The target is an OmpH family outer membrane protein from Flavobacteriaceae: MKNIILVMALVFSTTLFGQDPILQKDAPQLQKKAFDITEKYNAQLALDGKQVILFEKKVEEFLIRREKIEKELKGRDKLNALFNLQTQETLEMNNILTRPQLDLYKQIKQEIQPLATVDN

We start from this 88-residue minibinder: SILDRVAKDEADKKHLRVLIKSLAFMFAQEDLDDISEEEIKDMLYDFLMPEADEIADGKQRKRIKKIIKDNRDELIEAIYEIIEELRQ

Folding the sequences together gives this model.
Amino acid sequence: MKNIILVMALVFSTTLFGQDPILQKDAPQLQKKAFDITEKYNAQLALDGKQVILFEKKVEEFLIRREKIEKELKGRDKLNALFNLQTQETLEMNNILTRPQLDLYKQIKQEIQPLATVDN
Amino acid sequence: SILDRVAKDEADKKHLRVLIKSLAFMFAQEDLDDISEEEIKDMLYDFLMPEADEIADGKQRKRIKKIIKDNRDELIEAIYEIIEELRQ
């Protein structure tokens, strides 16, 4: 019994060192924002359970990358980076959404996630 | 006004209005003092045309791309004027 408890503690300790610090540092605030954004999309897209999970994770990834662009770039470089990021997110959503859902996503994305507005 | 002159279909006008508004707000949020007016207008076209390529309906996509190409200077000037108004 003593040896089993010691082995369990060692295994538990090693799994904690593999975490991604970038996702941990900003994840709680951006996770909530990603959830709220996903709920707005889902009201119109009718996502299934698997799609909701993948979509929300993709939105969170987009918010993390956008926050880095906002902090590190300005002017021309920022405009180009934000546009390229939006283009890439739309391409990646193609892997999650059906064609009718993707078509609707493209129509409403500027209303739900305007590139100009980050802080709301 | 400009949309009434360049487009006849109400759905096309609505879509163009969304694209124009999105670009205008995006640029108005930035410090543009170091970017020439000519370069800003070139960037606006370079962003506007790929956004039109993402239109799902093939017939609408072709119409809107043609409208943008045939009326480039007038549309880009209109967007630039909106950006300047928003920045003031």
């Amino acid at each position: 019994m003593k040896n089993i408890i010691l082995v369990m503690a060692l295994v538990f300790s090693t799994t904690l060192f593999g975490q991604d610090p970038i996702l941990q540092k900003d994840a709680p605030q951006l996770q909530k924002k990603a959830f709220d954004i996903t709920e707005k999309y889902n009201a119109q897209l009718a996502l299934d359970g698997k799609q909701v999970i993948l979509f929300e994770k993709k939105v969170e990834e987009f918010l993390i990358r956008r926050e880095k662009i906002e902090k590190e770039l300005k002017g021309r470089d920022k405009l180009n980076a934000l546009f390229n990021l939006q283009t890439q997110e739309t391409l990646e959503m193609n892997n999650i959404l059906t064609r009718p859902q993707l078509d609707l996503y493209k129509q409403i994305k500027q209303e739900i996630q305007p590139l100009a507005t980050v802080d709301n | 006004s400009i949309l009434d002159r360049v487009a006849k279909d109400e759905a096309d006008k609505k879509h163009l209005r969304v694209l124009i508004k999105s670009l205008a707000f995006m640029f108005a949020q930035e410090d543009l003092d170091d970017i020439s007016e000519e370069e800003i207008k070139d960037m606006l076209y370079d962003f506007l045309m790929p956004e039109a390529d993402e239109i799902a309906d093939g017939k609408q996509r072709k119409r809107i791309k043609k409208i943008i190409k045939d009326n480039r200077d007038e549309l880009i000037e209109a967007i630039y004027e909106i950006i300047e108004e928003l920045r003031q």

Every structure and every binding outcome here is computed rather than measured.

Our first design carries two swaps, E30D and E51D, and its recognition of the target is predicted to be poorer than the start's. The binder's loop residue Glu30 forms a salt bridge with target Lys78, while Glu51, on its third helix, lies against target Phe83 and hydrogen-bonds to Gln86. Aspartate keeps the charge but is one carbon shorter, so reach may be the problem, though there is no reliable pose to check. The start remains our template, the design we build on and compare against.

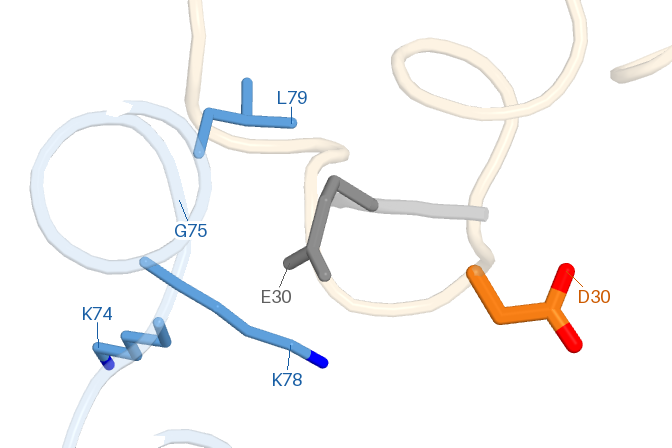
E30D laid onto the earlier pose, with the old side chain gray, the new one orange, and target residues including Lys78 and Leu79 blue. Throughout, dashed lines are the polar contacts of just the one model drawn; the text goes by what most predictions agree on, which may be fewer bonds.

Next the change is S22Q with D31Q, and the predicted verdict is strongly destabilizing for binding. Ser22, on the binder's second helix, hydrogen-bonds to target Gln110, whereas its loop residue Asp31 only grazes target Gly75. The variant cannot be placed with confidence. Losing the serine is the likelier cause, but the swaps come together.

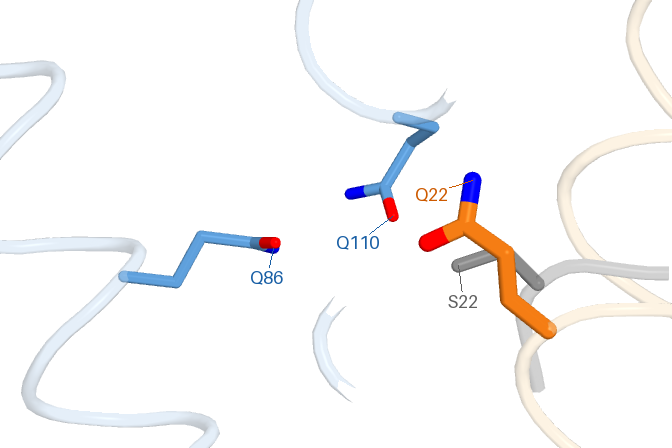
S22Q laid onto the earlier pose, with target Gln86 and Gln110.

In the presence of I35W, modelled binding appears greatly diminished. Ile35, in the binder's loop, rests against target Arg76. With tryptophan no dependable pose emerges, perhaps because the large ring lacks room among these particular neighbours.

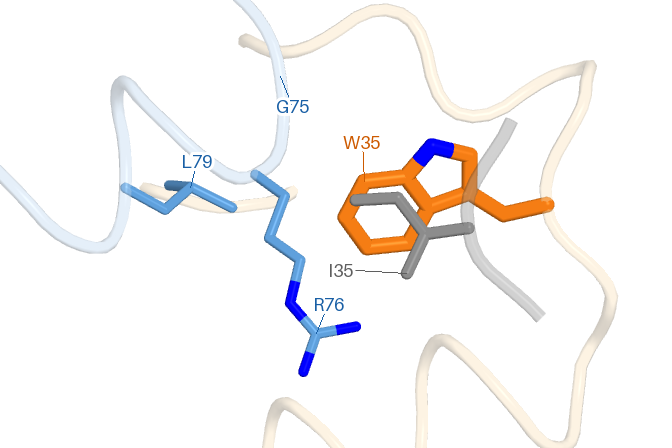
I35W with target Gly75, Arg76 and Leu79.

In the design with E30F and D34T, predicted recognition is far poorer. Both swaps fall in the binder's loop. Phenylalanine cannot keep the salt bridge to target Lys78, while the original Asp34 hardly reaches target Arg76. Without a trustworthy pose, we cannot separate charge, bulk and loop shape.

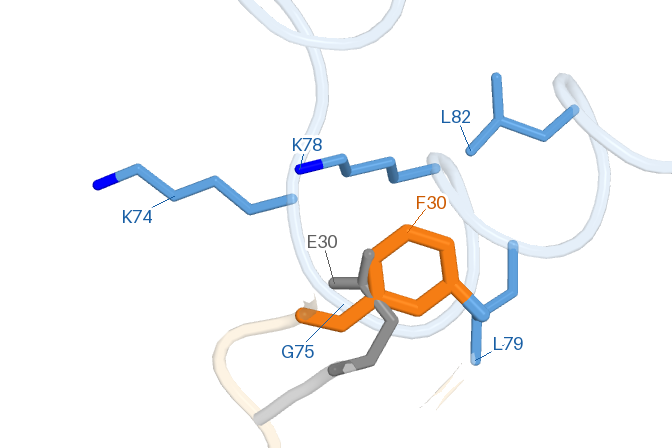
E30F with target Lys78, Leu79 and Leu82.

Now take E30I, M43W and A56R together: the computed verdict is roughly neutral for binding. The binder sits differently. Its Ile30 gives up the salt bridge but lies against target Gly75, Lys78 and Leu79, and its Trp43, on the third helix, adds target Gly75 to methionine's contacts with Arg76 and Leu79. Binder position 56 trades a contact with target Asp103 for a positive charge near Lys106. Gains and costs may cancel, and we keep the template.

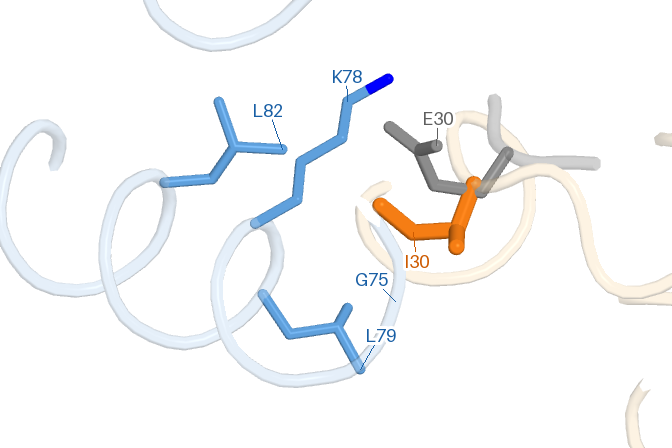
E30I with target Gly75, Lys78 and Leu79, the old binder laid onto the new pose.

With M26F, predicted binding appears enhanced. Met26, on the binder's second helix, touches target Leu79 and Leu115. Phenylalanine keeps both and reaches Leu82 as well. A broad, rigid ring plausibly covers this cluster of leucines better than a flexible chain does. This design becomes the template.

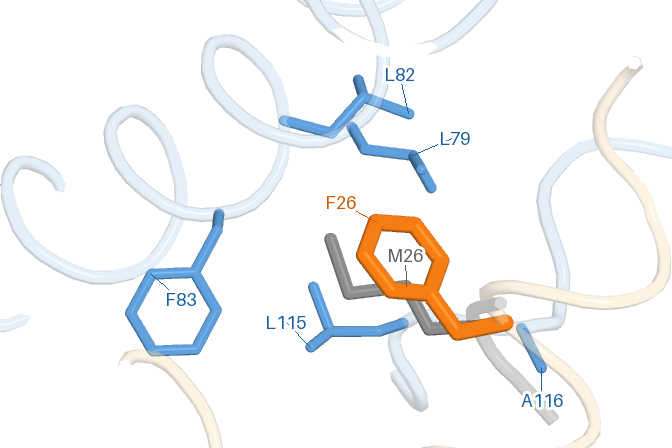
M26F with target Leu79, Leu82 and Leu115.

In the I35W variant of this new template, recognition is predicted to be far poorer. The binder's Ile35 contact with target Arg76 again gives way to an uncertain pose, so Phe26 alone does not accommodate the tryptophan.

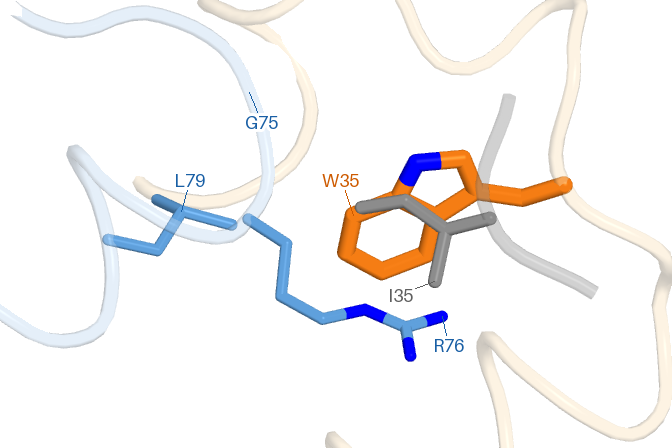
I35W beside target Gly75, Arg76 and Leu79.

The next change is H15W, and the predicted verdict is stabilizing for binding. At this position on the binder's second helix, neither residue holds a steady contact with the target. Elsewhere, binder Gln29 picks up target Thr117, and binder Pro50 leaves target Phe83. The contacts do not explain the gain, but Trp15 joins the template.

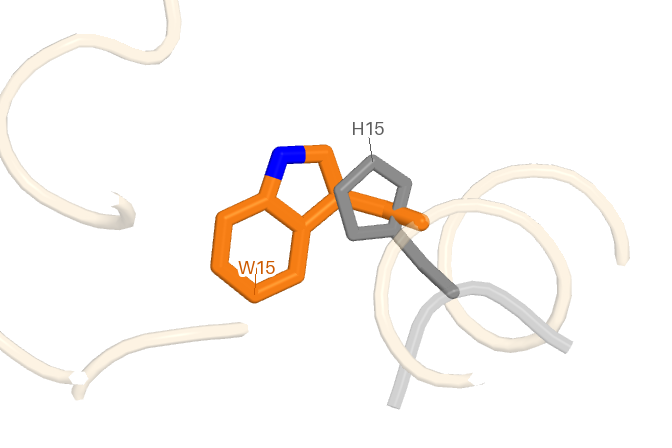
H15W, with no target residue close enough to draw.

With I35W on top of Trp15 and Phe26, modelled binding appears sharply diminished. Once more, replacing the loop isoleucine that leans on target Arg76 leaves no convincing pose, and the template stands.

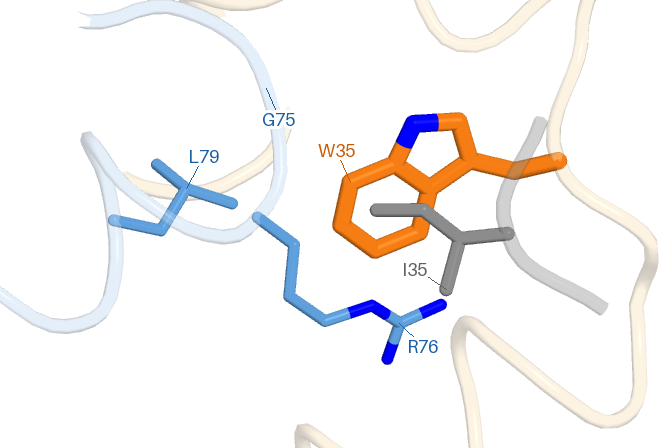
I35W near target Gly75, Arg76 and Leu79.

In the design combining I35W, M43I and D46N, predicted recognition is better. Binder Trp35 now spreads over target Gly75, Arg76 and Leu79. Binder position 43 leaves target Arg76, keeps Leu79 and gains Phe83, while position 46, on the same helix, has no steady contact before or after. The pose shifts: binder Ser22 gains a hydrogen bond to the backbone of target Leu115, though some packing is lost, including binder Phe26 on that leucine. One reading is that replacing Met43 frees space for the tryptophan, but neither companion swap is tested alone. All three enter the template.

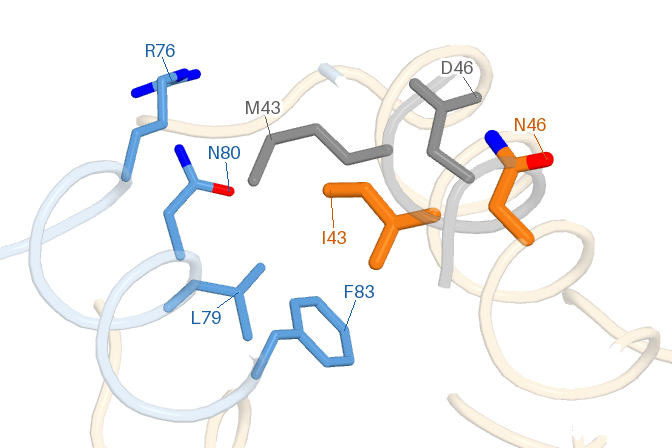
M43I and D46N with target Arg76, Leu79 and Phe83.

For the single change S22T, the computed verdict is strongly destabilizing for binding. By now the binder's Ser22 hydrogen-bonds to target Gln110 and the Leu115 backbone, and nestles against Pro114. Threonine keeps the hydroxyl yet yields no reliable pose, which suggests there is no room even for an extra methyl group.

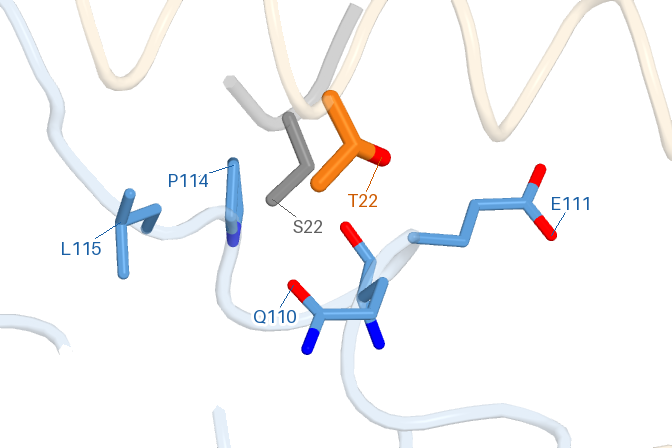
S22T laid onto the earlier pose, with target Gln110, Pro114 and Leu115.

In the presence of F25M, F27R and E30Q, predicted binding appears much diminished. On the binder's second helix, Met25 keeps phenylalanine's contacts with target Pro114 and Ala116, and Arg27 loses a faint touch on target Leu79. Binder position 30 merely brushes the target either way. The damage may be indirect, since binder Asp34 loses a backbone hydrogen bond with target Arg76, and binder Trp35 comes away from target Gly75 and Arg76.

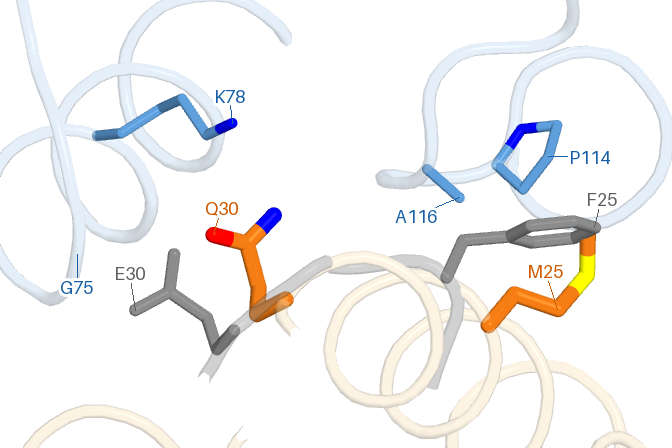
F25M and E30Q with target Gly75, Lys78, Pro114 and Ala116.

In the A11S design, recognition is predicted to be intact. Neither alanine nor serine at this spot on the binder's second helix steadily meets the target, which fits the lack of effect. The template keeps alanine.

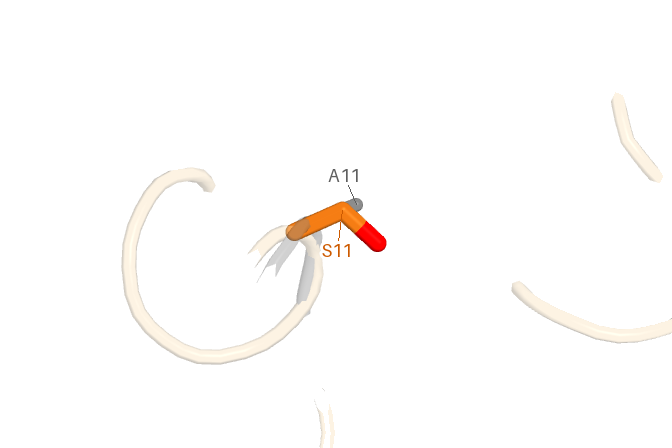
A11S, with no target residue near enough to show.

Now the change is F26M with W35I, and the modelled verdict is strongly destabilizing for binding. These reversions remove two binder rings that share target Gly75 and Leu79, with the phenylalanine also on Lys78 and the tryptophan on Arg76. No clear pose remains. The smaller side chains probably leave this patch poorly covered, though we cannot divide the blame.

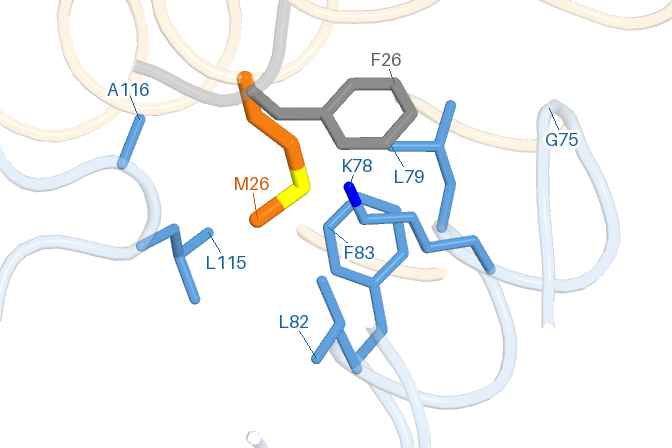
F26M with target Gly75, Lys78 and Leu79.

With S22R, L23F and F25N, all on the binder's second helix, predicted binding appears greatly diminished. Arginine replaces the snug serine at target Gln110, a ring replaces a leucine that skims target Leu79, Phe83 and Leu115, and asparagine replaces the ring on target Pro114 and Ala116. The pose is uncertain, but crowding at binder position 22 would fit the other swaps there.

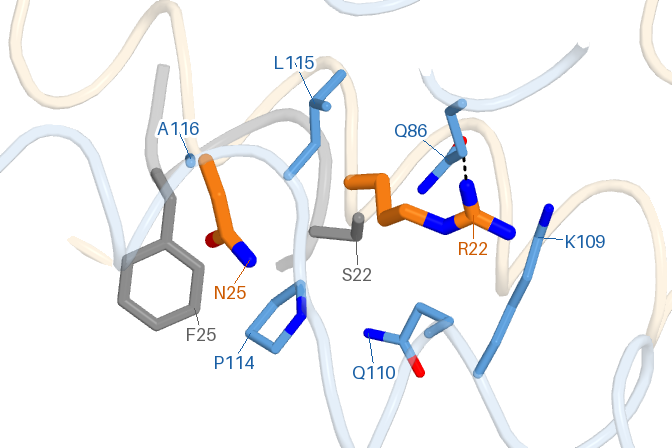
S22R and F25N with target Gln110, Pro114, Leu115 and Ala116.

In the design with L19R and F25G, predicted recognition is better. Leu19, on the binder's second helix, simply rests on target Gln110. Arginine keeps that contact and adds hydrogen bonds to the backbone of target Lys106 and Gln107, a job suited to its long reach and several donors. Binder Gly25 gives up nearly all the packing on target Pro114 and Ala116, and binder Glu54 moves its salt bridge from target Lys106 to Lys109. The new bonds may outweigh the lost ring, but neither swap is isolated. Both go into the template.

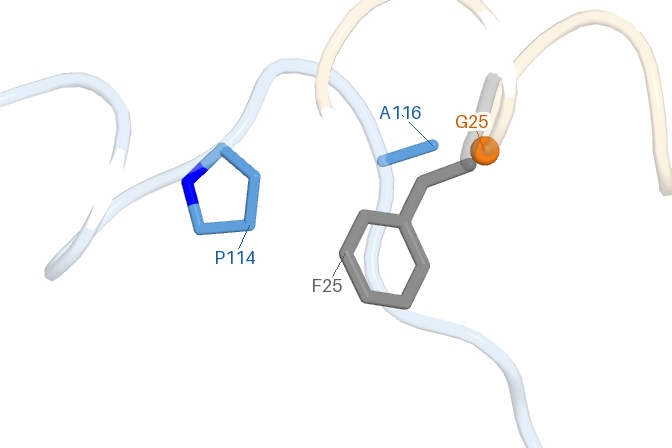
F25G with target Pro114 and Ala116.

For F47N, the computed verdict is destabilizing for binding. Phe47, on the binder's third helix, spans target Phe83, Gln110 and Leu115. Asparagine keeps only Phe83, and binder Glu51 loses its salt bridge to target Lys109. A small polar side chain seems unable to fill this largely hydrophobic space, so Phe47 stays.

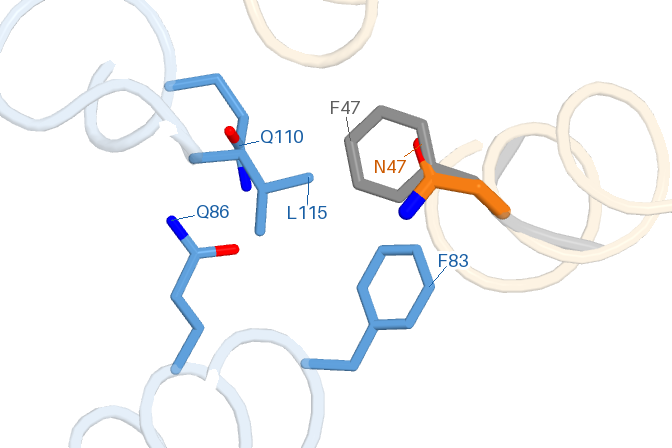
F47N with target Phe83, Gln110 and Leu115.

In the presence of V18I and E54Y, modelled binding appears much diminished. Ile18, on the binder's second helix, keeps valine's contacts with target Gln110 and Glu111. Tyr54, on its third, loses the salt bridge to target Lys109 and only brushes Gln86, Thr90 and Lys106. Binder Arg19 also loses its hydrogen bond to target Lys106. New packing around target Lys78, Leu79 and Leu82 apparently cannot make up for those polar losses.

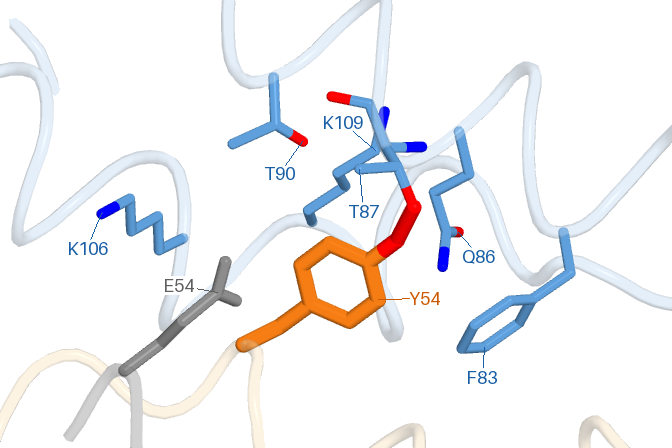
E54Y with target Gln86, Thr90, Lys106 and Lys109.

So the best design overall carries H15W, L19R, F25G, M26F, I35W, M43I and D46N. It has a confidently modelled interface and is predicted to bind far better than the start. Here is its sequence: SILDRVAKDEADKKWLRVRIKSLAGFFAQEDLDDWSEEEIKDILYNFLMPEADEIADGKQRKRIKKIIKDNRDELIEAIYEIIEELRQ

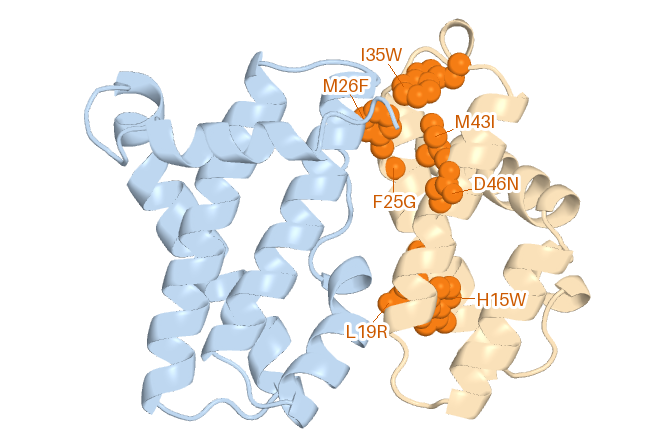
The final complex, with the target pale blue, the binder pale orange, and side chains that differ from the start as orange spheres.

What, then, does this target want? The predictions favor hydrophobic cover from target Gly75 and Leu79 across to Phe83 and Leu115. The binder supplies it with aromatic rings at 26, 35 and 47 and an isoleucine at 43, though tryptophan at 35 is favored only in the company of Ile43 and Asn46. They also favor a polar network around target Gln110: on the binder, a small serine at 22, an arginine at 19 that reaches the target's backbone, and glutamates at 51 and 54 facing target Lys109. Binder Trp15 helps for reasons the contacts leave open, and the ring at 25 is dispensable, at least alongside Arg19.

The predictions argue against enlarging the binder's Ser22, placing Trp35 alongside Met43 and Asp46, or making position 47 small and polar. Less certainly, because those swaps come in pairs, they also argue against removing the rings at 26 and 35 or the negative charge at 54.